# A nanobody against a bacterial PqqD family protein

The surface that the nanobody covered had two neighbouring parts: the exposed edge of a strand, with the loop leading into it, and a patch of helices where hydrophobic side chains lay among aspartates. It belonged to our target, a bacterial protein of the PqqD family.

The target sequence: MTITSTSIFIPNPACPVREIGEGLVIMAPAGDMTHSLEDIGAFVWSHLDGQHDLEALADAVTAAYDVDRATAESDLKAFLADLLASGLVQAVD

The starting nanobody: QVQLVESGGGLVQAEGSLRLSCLVSGDPGSILSIGWYRQAPGKQREFVARIGTFDAITYADSVRGRFTISKDNSKKTLYLQMGSLQPEDTAVYYCRLVSENEYWGQGTQVTVSS

Computed backbone of the complex, before any changes:
């Protein structure tokens, strides 16, 4: 699946999520991997609510963090692609 | 021009610890992912741990709680702190970096004796 500026994702409800410290640990559905998110990664995860496409996520990231727009978009695409490939998120069609 | 050089492997007794290093030389550009894979004799190469964008950290379940991945950007070095080592962790460990291109190191041997 190709991620575009209008792609929208939500967390996969089959994945257990736990807060540890100020971050999150998310277990893949097959139980074979875990993902640890803190800071900006956890911030982005909290915005995967079915209402934020890539453009909206980039708006949120650049408003909250000192990062240029082009870098935010590139990093978001890679981040979301990894979450999708790991089964942690689902596309909203 | 981009090279990854692993070090820190060796022979260790079960329940021991090792720290692997991966030095990145050259300019890889924008790094999307950097991490560790391993290959035991007669097995396929398997994922161990990685650091992605936004510093997201992913561990294979088999090493979760025993291994810690970290990086030091000022030294251009990726680390893998391996604790509670078991004979099953015996493998060649490879550093992998993904940017516009994919890069692999030469590997470093880790041998855990019982």
């Amino acid at each position: 699946m190709t991620i575009t500026s209008t792609s929208i994702f939500i967390p996969n409800p089959a994945c257990p999520v736990r807060e540890i410290g100020e971050g999150l640990v998310i277990m893949a559905p097959a139980g074979d991997m875990t993902h640890s998110l803190e800071d900006i990664g956890a911030f982005v995860w909290s915005h995967l609510d079915g209402q934020h496409d890539l453009e909206a996520l980039a708006d949120a990231v650049t408003a909250a963090y000192d990062v240029d727009r082009a870098t935010a978009e590139s990093d978001l695409k890679a981040f979301l692609a990894d979450l999708l490939a790991s089964g942690l998120v689902q596309a909203v069609d | 021009q981009v090279q990854l050089v692993e070090s820190g492997g060796g022979l260790v007794q079960a329940e021991g610890s090792l720290r692997l290093s991966c030095l990145v030389s050259g300019d890889p550009g924008s790094i999307l992912s950097i991490g560790w894979y391993r290959q035991a004799p007669g097995k396929q190469r398997e994922f161990v741990a990685r650091i992605g964008t936004f510093d997201a950290i992913t561990y294979a379940d088999s090493v979760r709680g025993r291994f810690t991945i970290s990086k030091d950007n000022s030294k251009k070095t990726l680390y893998l702190q391996m604790g509670s080592l078991q004979p099953e962790d015996t493998a060649v460990y490879y550093c992998r970096l993904v940017s516009e291109n994919e890069y692999w190191g030469q590997g470093t041997q880790v041998t855990v004796s019982s």

Residues are numbered sequentially along each chain, without an antibody numbering scheme. Every structure and every verdict on binding here was computed by a model, and none was measured.

At the start, the binder's CDR2 loop made most of the contact. Its Phe54 sat among the target's helices, and its Arg50 formed a salt bridge with target Asp82. Binder Ile57, Tyr59 and Asp61 made backbone hydrogen bonds with target Ser36, Thr34 and Asp32, respectively. Each mutant was built on the working design, meaning the best so far, and compared with it.

## Tyrosine in place of Ser30

Tyrosine in place of the binder's Ser30 was predicted to improve binding. The serine, in CDR1, had made no lasting contact with the target. The longer tyrosine reached target Asp75, lying against it and forming a hydrogen bond, so the gain probably came from that added reach. This mutant became the working design.

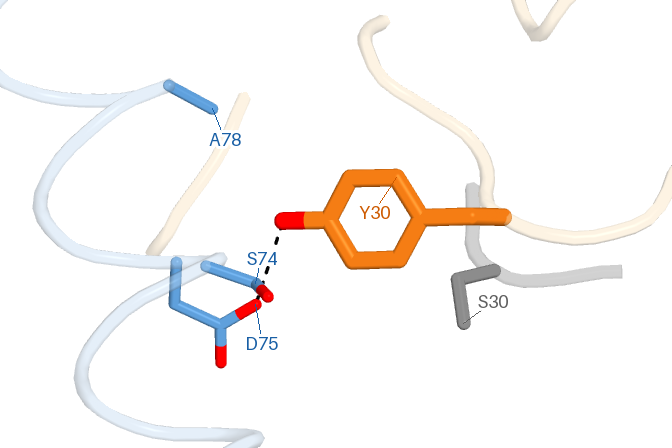
Position 30 with the old serine in gray, the new tyrosine in orange, and target Ser74, Asp75 and Ala78 in blue. In every panel, a dashed line is a polar contact in that particular model; the text counts only contacts that most of the models share.

## Glutamine in place of Phe54

With glutamine in place of Phe54 in CDR2, the mutant ranked far lower. The phenylalanine had nestled among target Ile40, Gly41, Asp75, Leu76 and Phe79, and without it the model could not place the binder reliably. A polar amide was presumably a poor substitute for an aromatic ring in this largely hydrophobic pocket. Phe54 stayed.

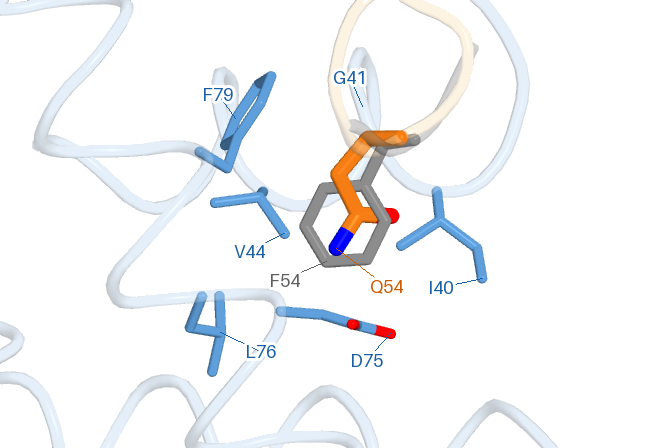
Glutamine in place of Phe54, laid onto the earlier pose, with target Ile40, Gly41, Val44, Asp75, Leu76 and Phe79.

## Leucine in place of Ile57

Leucine in place of the binder's Ile57 was predicted to be neutral and was not kept. Both residues made the same hydrogen bond with target Ser36. That bond ran from backbone to backbone, which likely left the side chain little to decide.

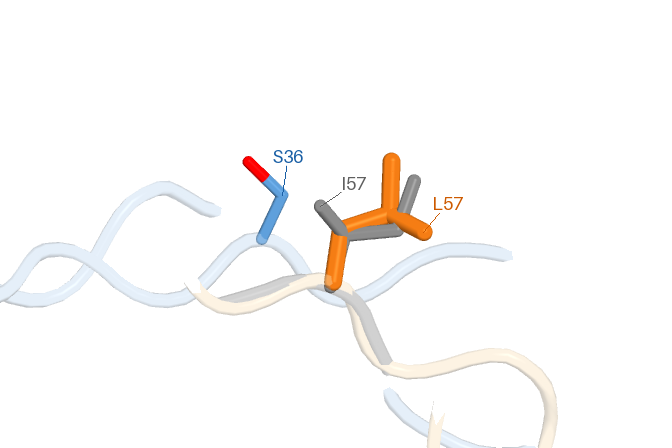
Leucine in place of Ile57, beside target Ser36.

## Leucine in place of Ala56

Predicted affinity was higher with leucine in place of Ala56 in CDR2. The alanine had only grazed target Ser36, Leu37 and Phe79, whereas the leucine settled against Leu37, Asp82 and Leu83. It seemed to fill a hydrophobic gap between strand and helix. Binder Arg50 also gained a hydrogen bond to target Ser86, and binder Phe54 touched target Val44. Leu56 joined the working design.

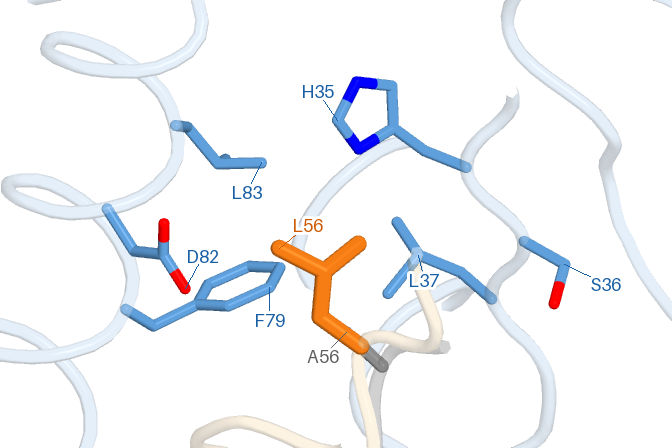
Leucine in place of Ala56, among target His35, Ser36, Leu37, Phe79, Asp82 and Leu83.

## Leucine in place of Ile57, next to Leu56

On this new background, leucine in place of Ile57 again ranked level with the working design. The backbone bond to target Ser36 held, although the binder's neighbouring Leu56 lost touch with target Asp82. Ile57 remained.

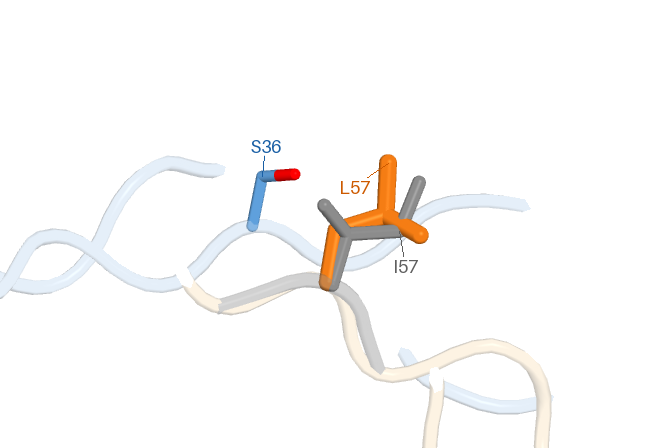
Leucine in place of Ile57 on the Leu56 background, with target Ser36.

## Valine in place of Ile31

Valine in place of the binder's Ile31 left predicted affinity essentially unchanged. Neither side chain at this CDR1 position engaged the target consistently. The hydrogen bond from binder Arg50 to target Ser86 disappeared at no apparent cost, and the mutation was set aside.

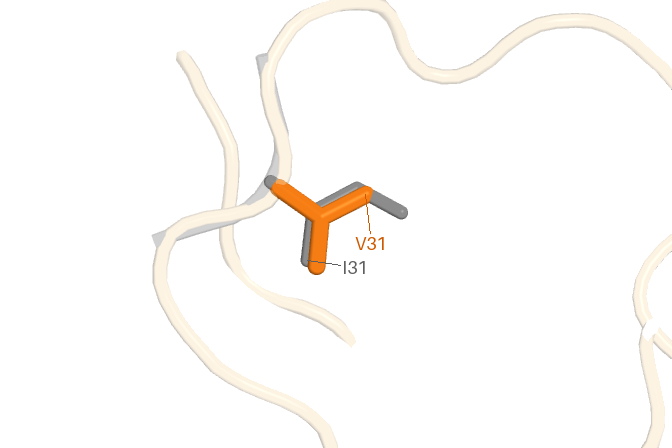
Valine in place of Ile31, with no target residue near enough to draw.

## Leucine in place of Thr58

Leucine in place of Thr58 in CDR2 was predicted to be strongly deleterious. The threonine had rested on target Met33 and His35 and hydrogen-bonded to the histidine. Leucine touched both but could not make that bond. Binder Leu56 picked up target His35 and Phe79, while Arg50 let go of target Ser86. The contacts alone did not explain so large a drop, though leucine may have been too bulky for this spot against the strand. Thr58 stayed.

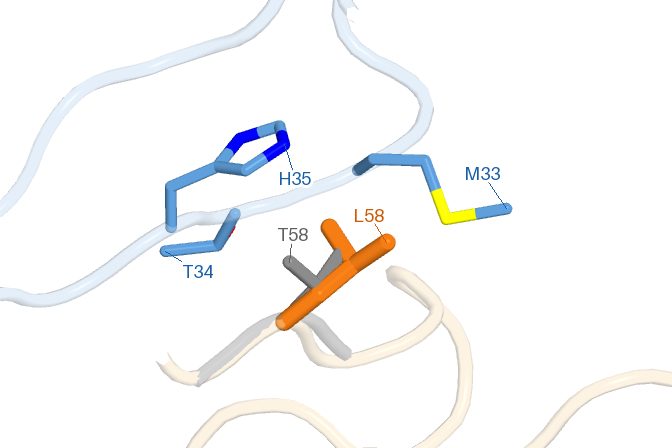
Leucine in place of Thr58, over target Met33, Thr34 and His35.

## Methionine in place of Leu56

A mutant with methionine in place of the binder's Leu56 scored about the same as the working design. Methionine kept the leucine's contacts with target Leu37, Asp82 and Leu83 and added His35 and Phe79. Meanwhile binder Arg50 lost target Ser86, and Phe54 lost target Val44. A flexible hydrophobic chain apparently served as well as leucine, but its wider reach brought no advantage, so Leu56 was retained.

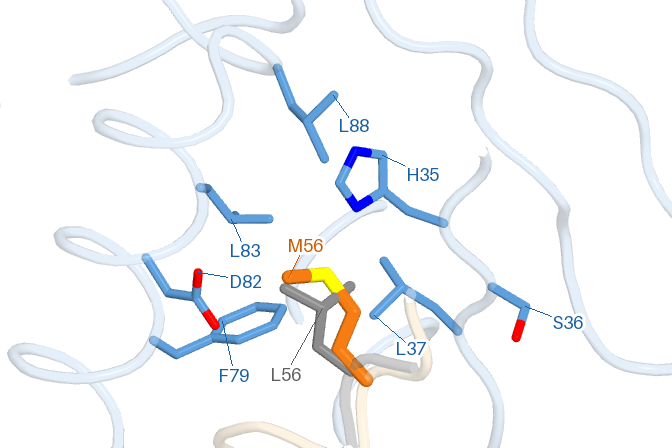
Methionine in place of Leu56, with target His35, Leu37, Phe79, Asp82 and Leu83.

## Alanine in place of Gly52 and aspartate in place of Ile57

Together, alanine in place of Gly52 and aspartate in place of Ile57 were predicted to be neutral. At binder position 52, alanine brushed target Asp82 as lightly as glycine had, and Asp57 preserved the backbone bond to target Ser36. Binder Arg50 lost both its salt bridge to target Asp82 and its bond to Ser86, and Leu56 also lost Asp82, suggesting that these contacts were dispensable. The pair was not carried forward.

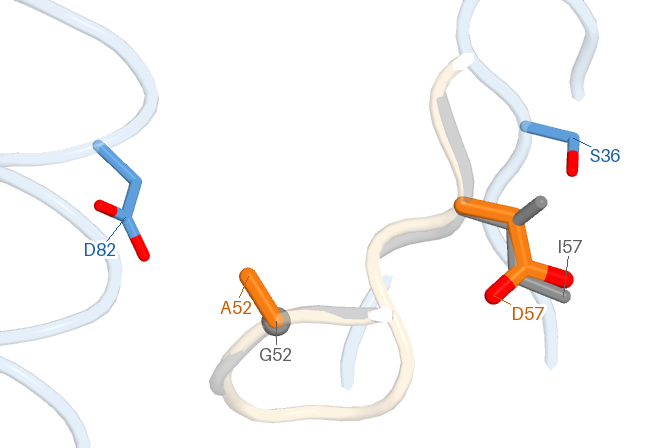
Alanine in place of Gly52 and aspartate in place of Ile57, with target Ser36 and Asp82.

## Phenylalanine in place of Tyr30 and arginine in place of Leu56

The mutant carrying phenylalanine in place of Tyr30 and arginine in place of Leu56 scored far below the working design. No dependable binding pose emerged. One mutation removed the hydroxyl that had bonded to target Asp75, and the other put a charge where leucine had met target Leu37, Asp82 and Leu83. Burying that charge could have been costly, but the two effects could not be separated. Both were discarded.

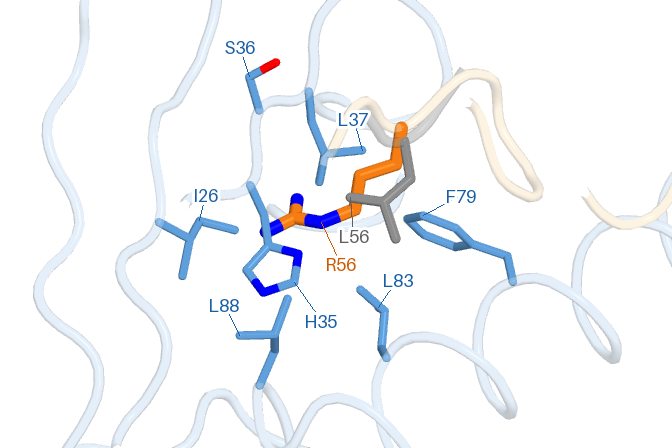
Arginine in place of Leu56, laid onto the earlier pose, with target Ile26, His35, Leu37, Phe79, Leu83 and Leu88.

## Glutamate in place of Gly52

Glutamate in place of the binder's Gly52 made no appreciable difference to predicted binding. Where glycine had hardly reached target Asp82, glutamate lay against it, bringing negative charges together. Binder Arg50 lost its salt bridge, and Phe54 lost target Gly41. The contacts did not explain why this was tolerated, and the working design stood.

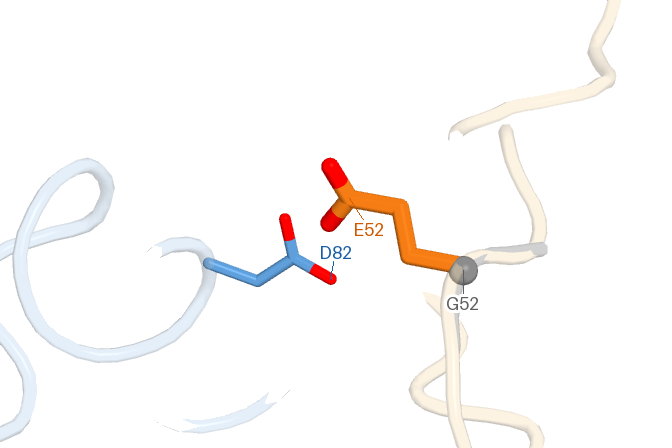
Glutamate in place of Gly52, next to target Asp82.

## Serine in place of Thr58

With serine in place of the binder's Thr58, the ranking hardly moved. Serine kept the hydrogen bond to target His35 but gave up threonine's close fit against Met33 and His35. Binder Arg50 lost target Ser86, and Leu56 lost target Asp82. A smaller residue thus seemed acceptable here, though it was not adopted.

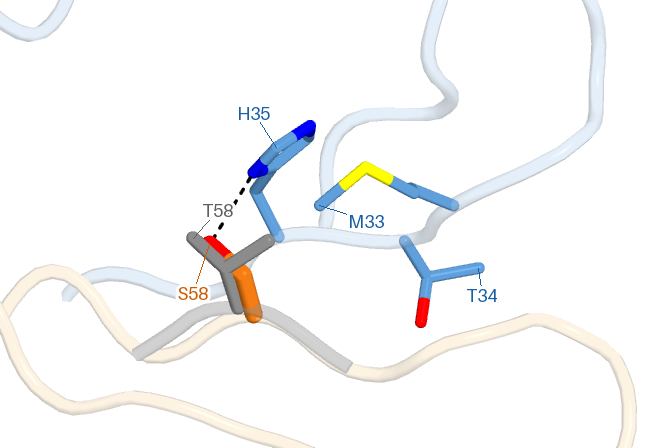
Serine in place of Thr58, over target Met33, Thr34 and His35.

## Alanine in place of Gly52 and isoleucine in place of Thr53

Alanine in place of Gly52, combined with isoleucine in place of Thr53, ranked higher. Binder position 52 still only skimmed target Asp82. Thr53 had lain against target Asp75, Ala78 and Phe79, and isoleucine kept Asp75 and Phe79. Elsewhere, binder Arg50 lost target Ser86, and Leu56 lost target Asp82 and Leu83, so the gain did not come with extra contacts. A more hydrophobic neighbour may have suited Phe79, but neither mutation was tested alone. Both entered the working design.

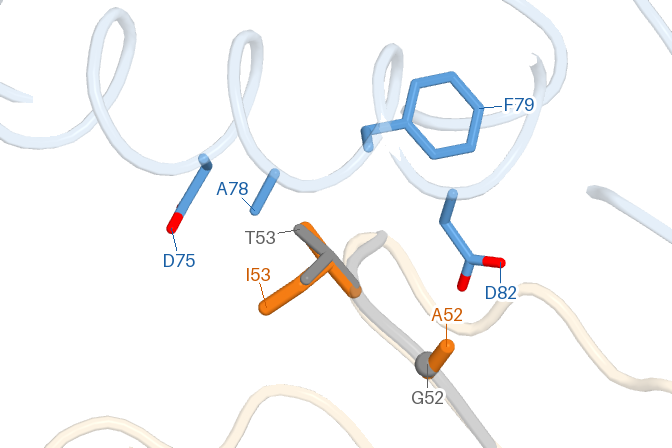
Alanine in place of Gly52 and isoleucine in place of Thr53, with target Asp75, Ala78, Phe79 and Asp82.

## Glutamate in place of Asp55 and isoleucine in place of Leu56

Predicted affinity was lower with glutamate in place of Asp55 and isoleucine in place of Leu56. Either acid at binder position 55 made only glancing contact with target Ser36. Leu56 had by then rested on target Leu37, and isoleucine added His35 and Phe79. Its branch close to the backbone may have fitted awkwardly, but the loss could not be assigned to one mutation. Neither was kept.

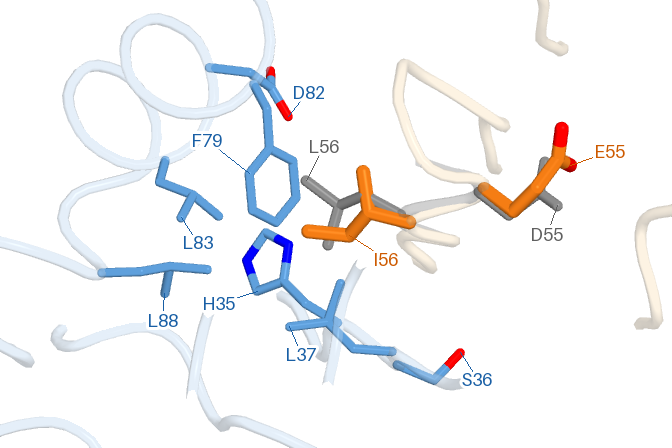
Glutamate in place of Asp55 and isoleucine in place of Leu56, with target His35, Ser36, Leu37 and Phe79.

## Glycine in place of Arg50

Glycine in place of the binder's Arg50 scored on a par with the working design. The salt bridge to target Asp82 vanished with the side chain, while binder Leu56 regained target Leu83. The bridge apparently contributed little overall, as can happen when water competes for both charges. With no gain from its removal, Arg50 stayed.

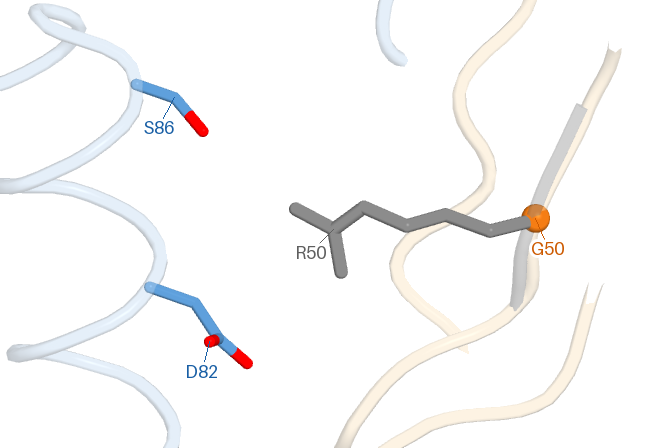
Glycine in place of Arg50, near target Asp82 and Ser86.

## Tyrosine in place of Thr58

Tyrosine in place of the binder's Thr58 was predicted to impair binding severely. The ring still touched target His35 and reached across to hydrogen-bond with Asp82 and Ser86, but threonine's bond to His35 and its contact with Met33 were gone. Binder Leu56 gained target Phe79 and Leu83, while Arg64 lost a hydrogen bond to target Thr34. As with leucine, extra bulk may have disturbed the fit along the strand. The mutant was dropped.

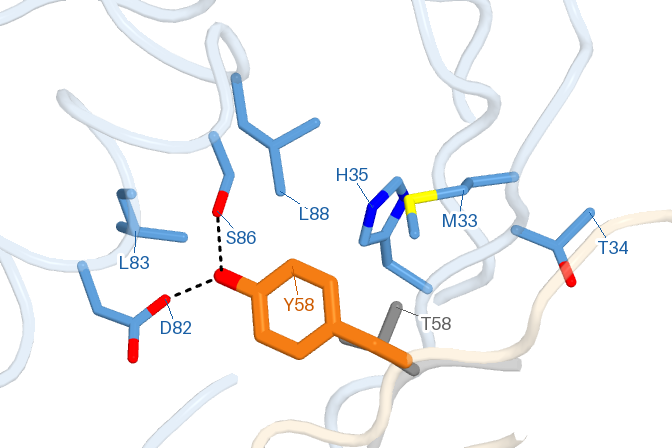
Tyrosine in place of Thr58, with target Met33, Thr34, His35, Asp82 and Ser86.

## Threonine in place of Ile57 and valine in place of Thr58

Threonine in place of Ile57 with valine in place of Thr58 ranked alongside the working design. Binder Thr57 maintained the backbone bond to target Ser36. Valine, close to threonine in shape, rested on target Met33 and His35 without a hydrogen bond. Binder Tyr30 gained a bond to the backbone of target Ser74, and Leu56 gained target His35 and Asp82. Those gains might have compensated, but the result suggested that size mattered more than the hydroxyl at position 58. The pair was not adopted.

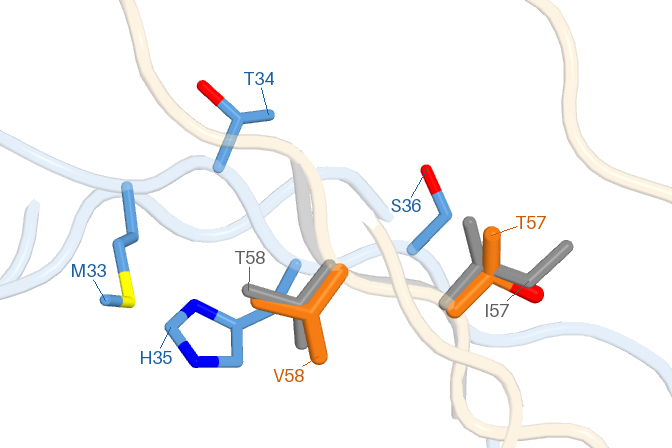
Threonine in place of Ile57 and valine in place of Thr58, along target Met33, Thr34, His35 and Ser36.

## Valine in place of Ile57

Valine in place of the binder's Ile57 was predicted to be neutral. Once more the backbone bond to target Ser36 survived a change of side chain, and the working design kept its isoleucine.

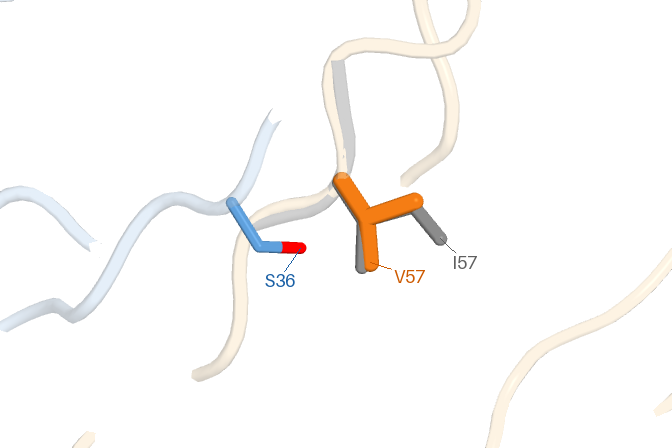
Valine in place of Ile57, beside target Ser36.

## Glutamate in place of Ser33 and arginine in place of Leu56

Glutamate in place of Ser33 plus arginine in place of Leu56 ranked far lower, and the model found no convincing arrangement for the complex. The binder's Ser33, in CDR1, had made no regular contact with the target, whereas Leu56 had leaned on target Leu37. Arginine at 56 was common to both double mutants that lost their pose, making it the likelier cause, although it was never tested alone. Both mutations were rejected.

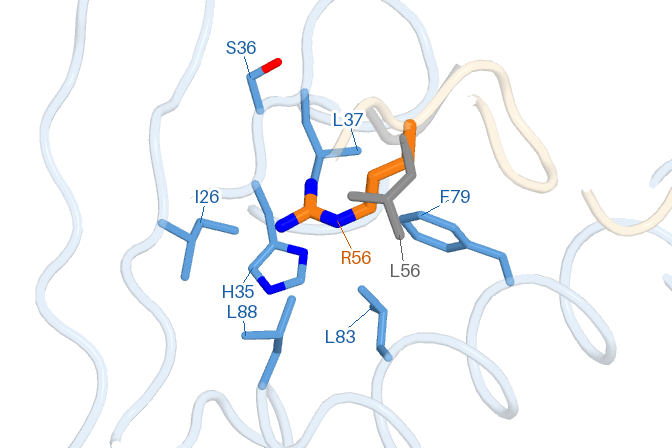
Arginine in place of Leu56 in the Glu33 mutant, laid onto the earlier pose, with target Ile26, His35, Leu37, Phe79, Leu83 and Leu88.

## The final design and what the target asked of it

The best design carried tyrosine in place of Ser30, alanine in place of Gly52, isoleucine in place of Thr53 and leucine in place of Ala56. It ranked far higher than the starting nanobody, and its interface was predicted with confidence.

The final sequence: QVQLVESGGGLVQAEGSLRLSCLVSGDPGYILSIGWYRQAPGKQREFVARIAIFDLITYADSVRGRFTISKDNSKKTLYLQMGSLQPEDTAVYYCRLVSENEYWGQGTQVTVSS

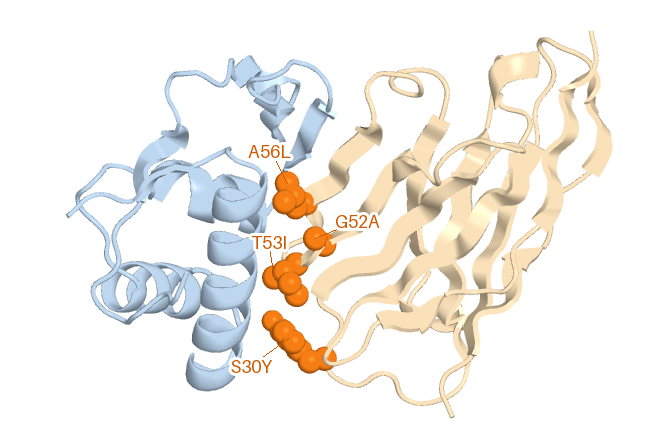
The whole final complex, with the target in pale blue, the binder in pale orange and the side chains that differ from the start as orange spheres.

On the target's helices, the predictions favored hydrophobic side chains from CDR2. Binder Phe54 filled the pocket around target Ile40, Val44, Leu76 and Phe79, while leucine or methionine at binder position 56 covered target Leu37. Ile53, favored together with Ala52, lay against target Phe79. From CDR1, tyrosine at position 30 supplied a hydrogen bond to target Asp75.

Along the strand, the predictions favored keeping the backbone pairing from binder positions 57, 59 and 61 to target Ser36, Thr34 and Asp32. Position 57 accepted varied side chains, but position 58, over target Met33 and His35, called for a small one: threonine, serine or probably valine. The salt bridge from binder Arg50 appeared optional. The changes to avoid were bulk at 58, a polar replacement such as glutamine for Phe54 and, most likely, arginine at 56.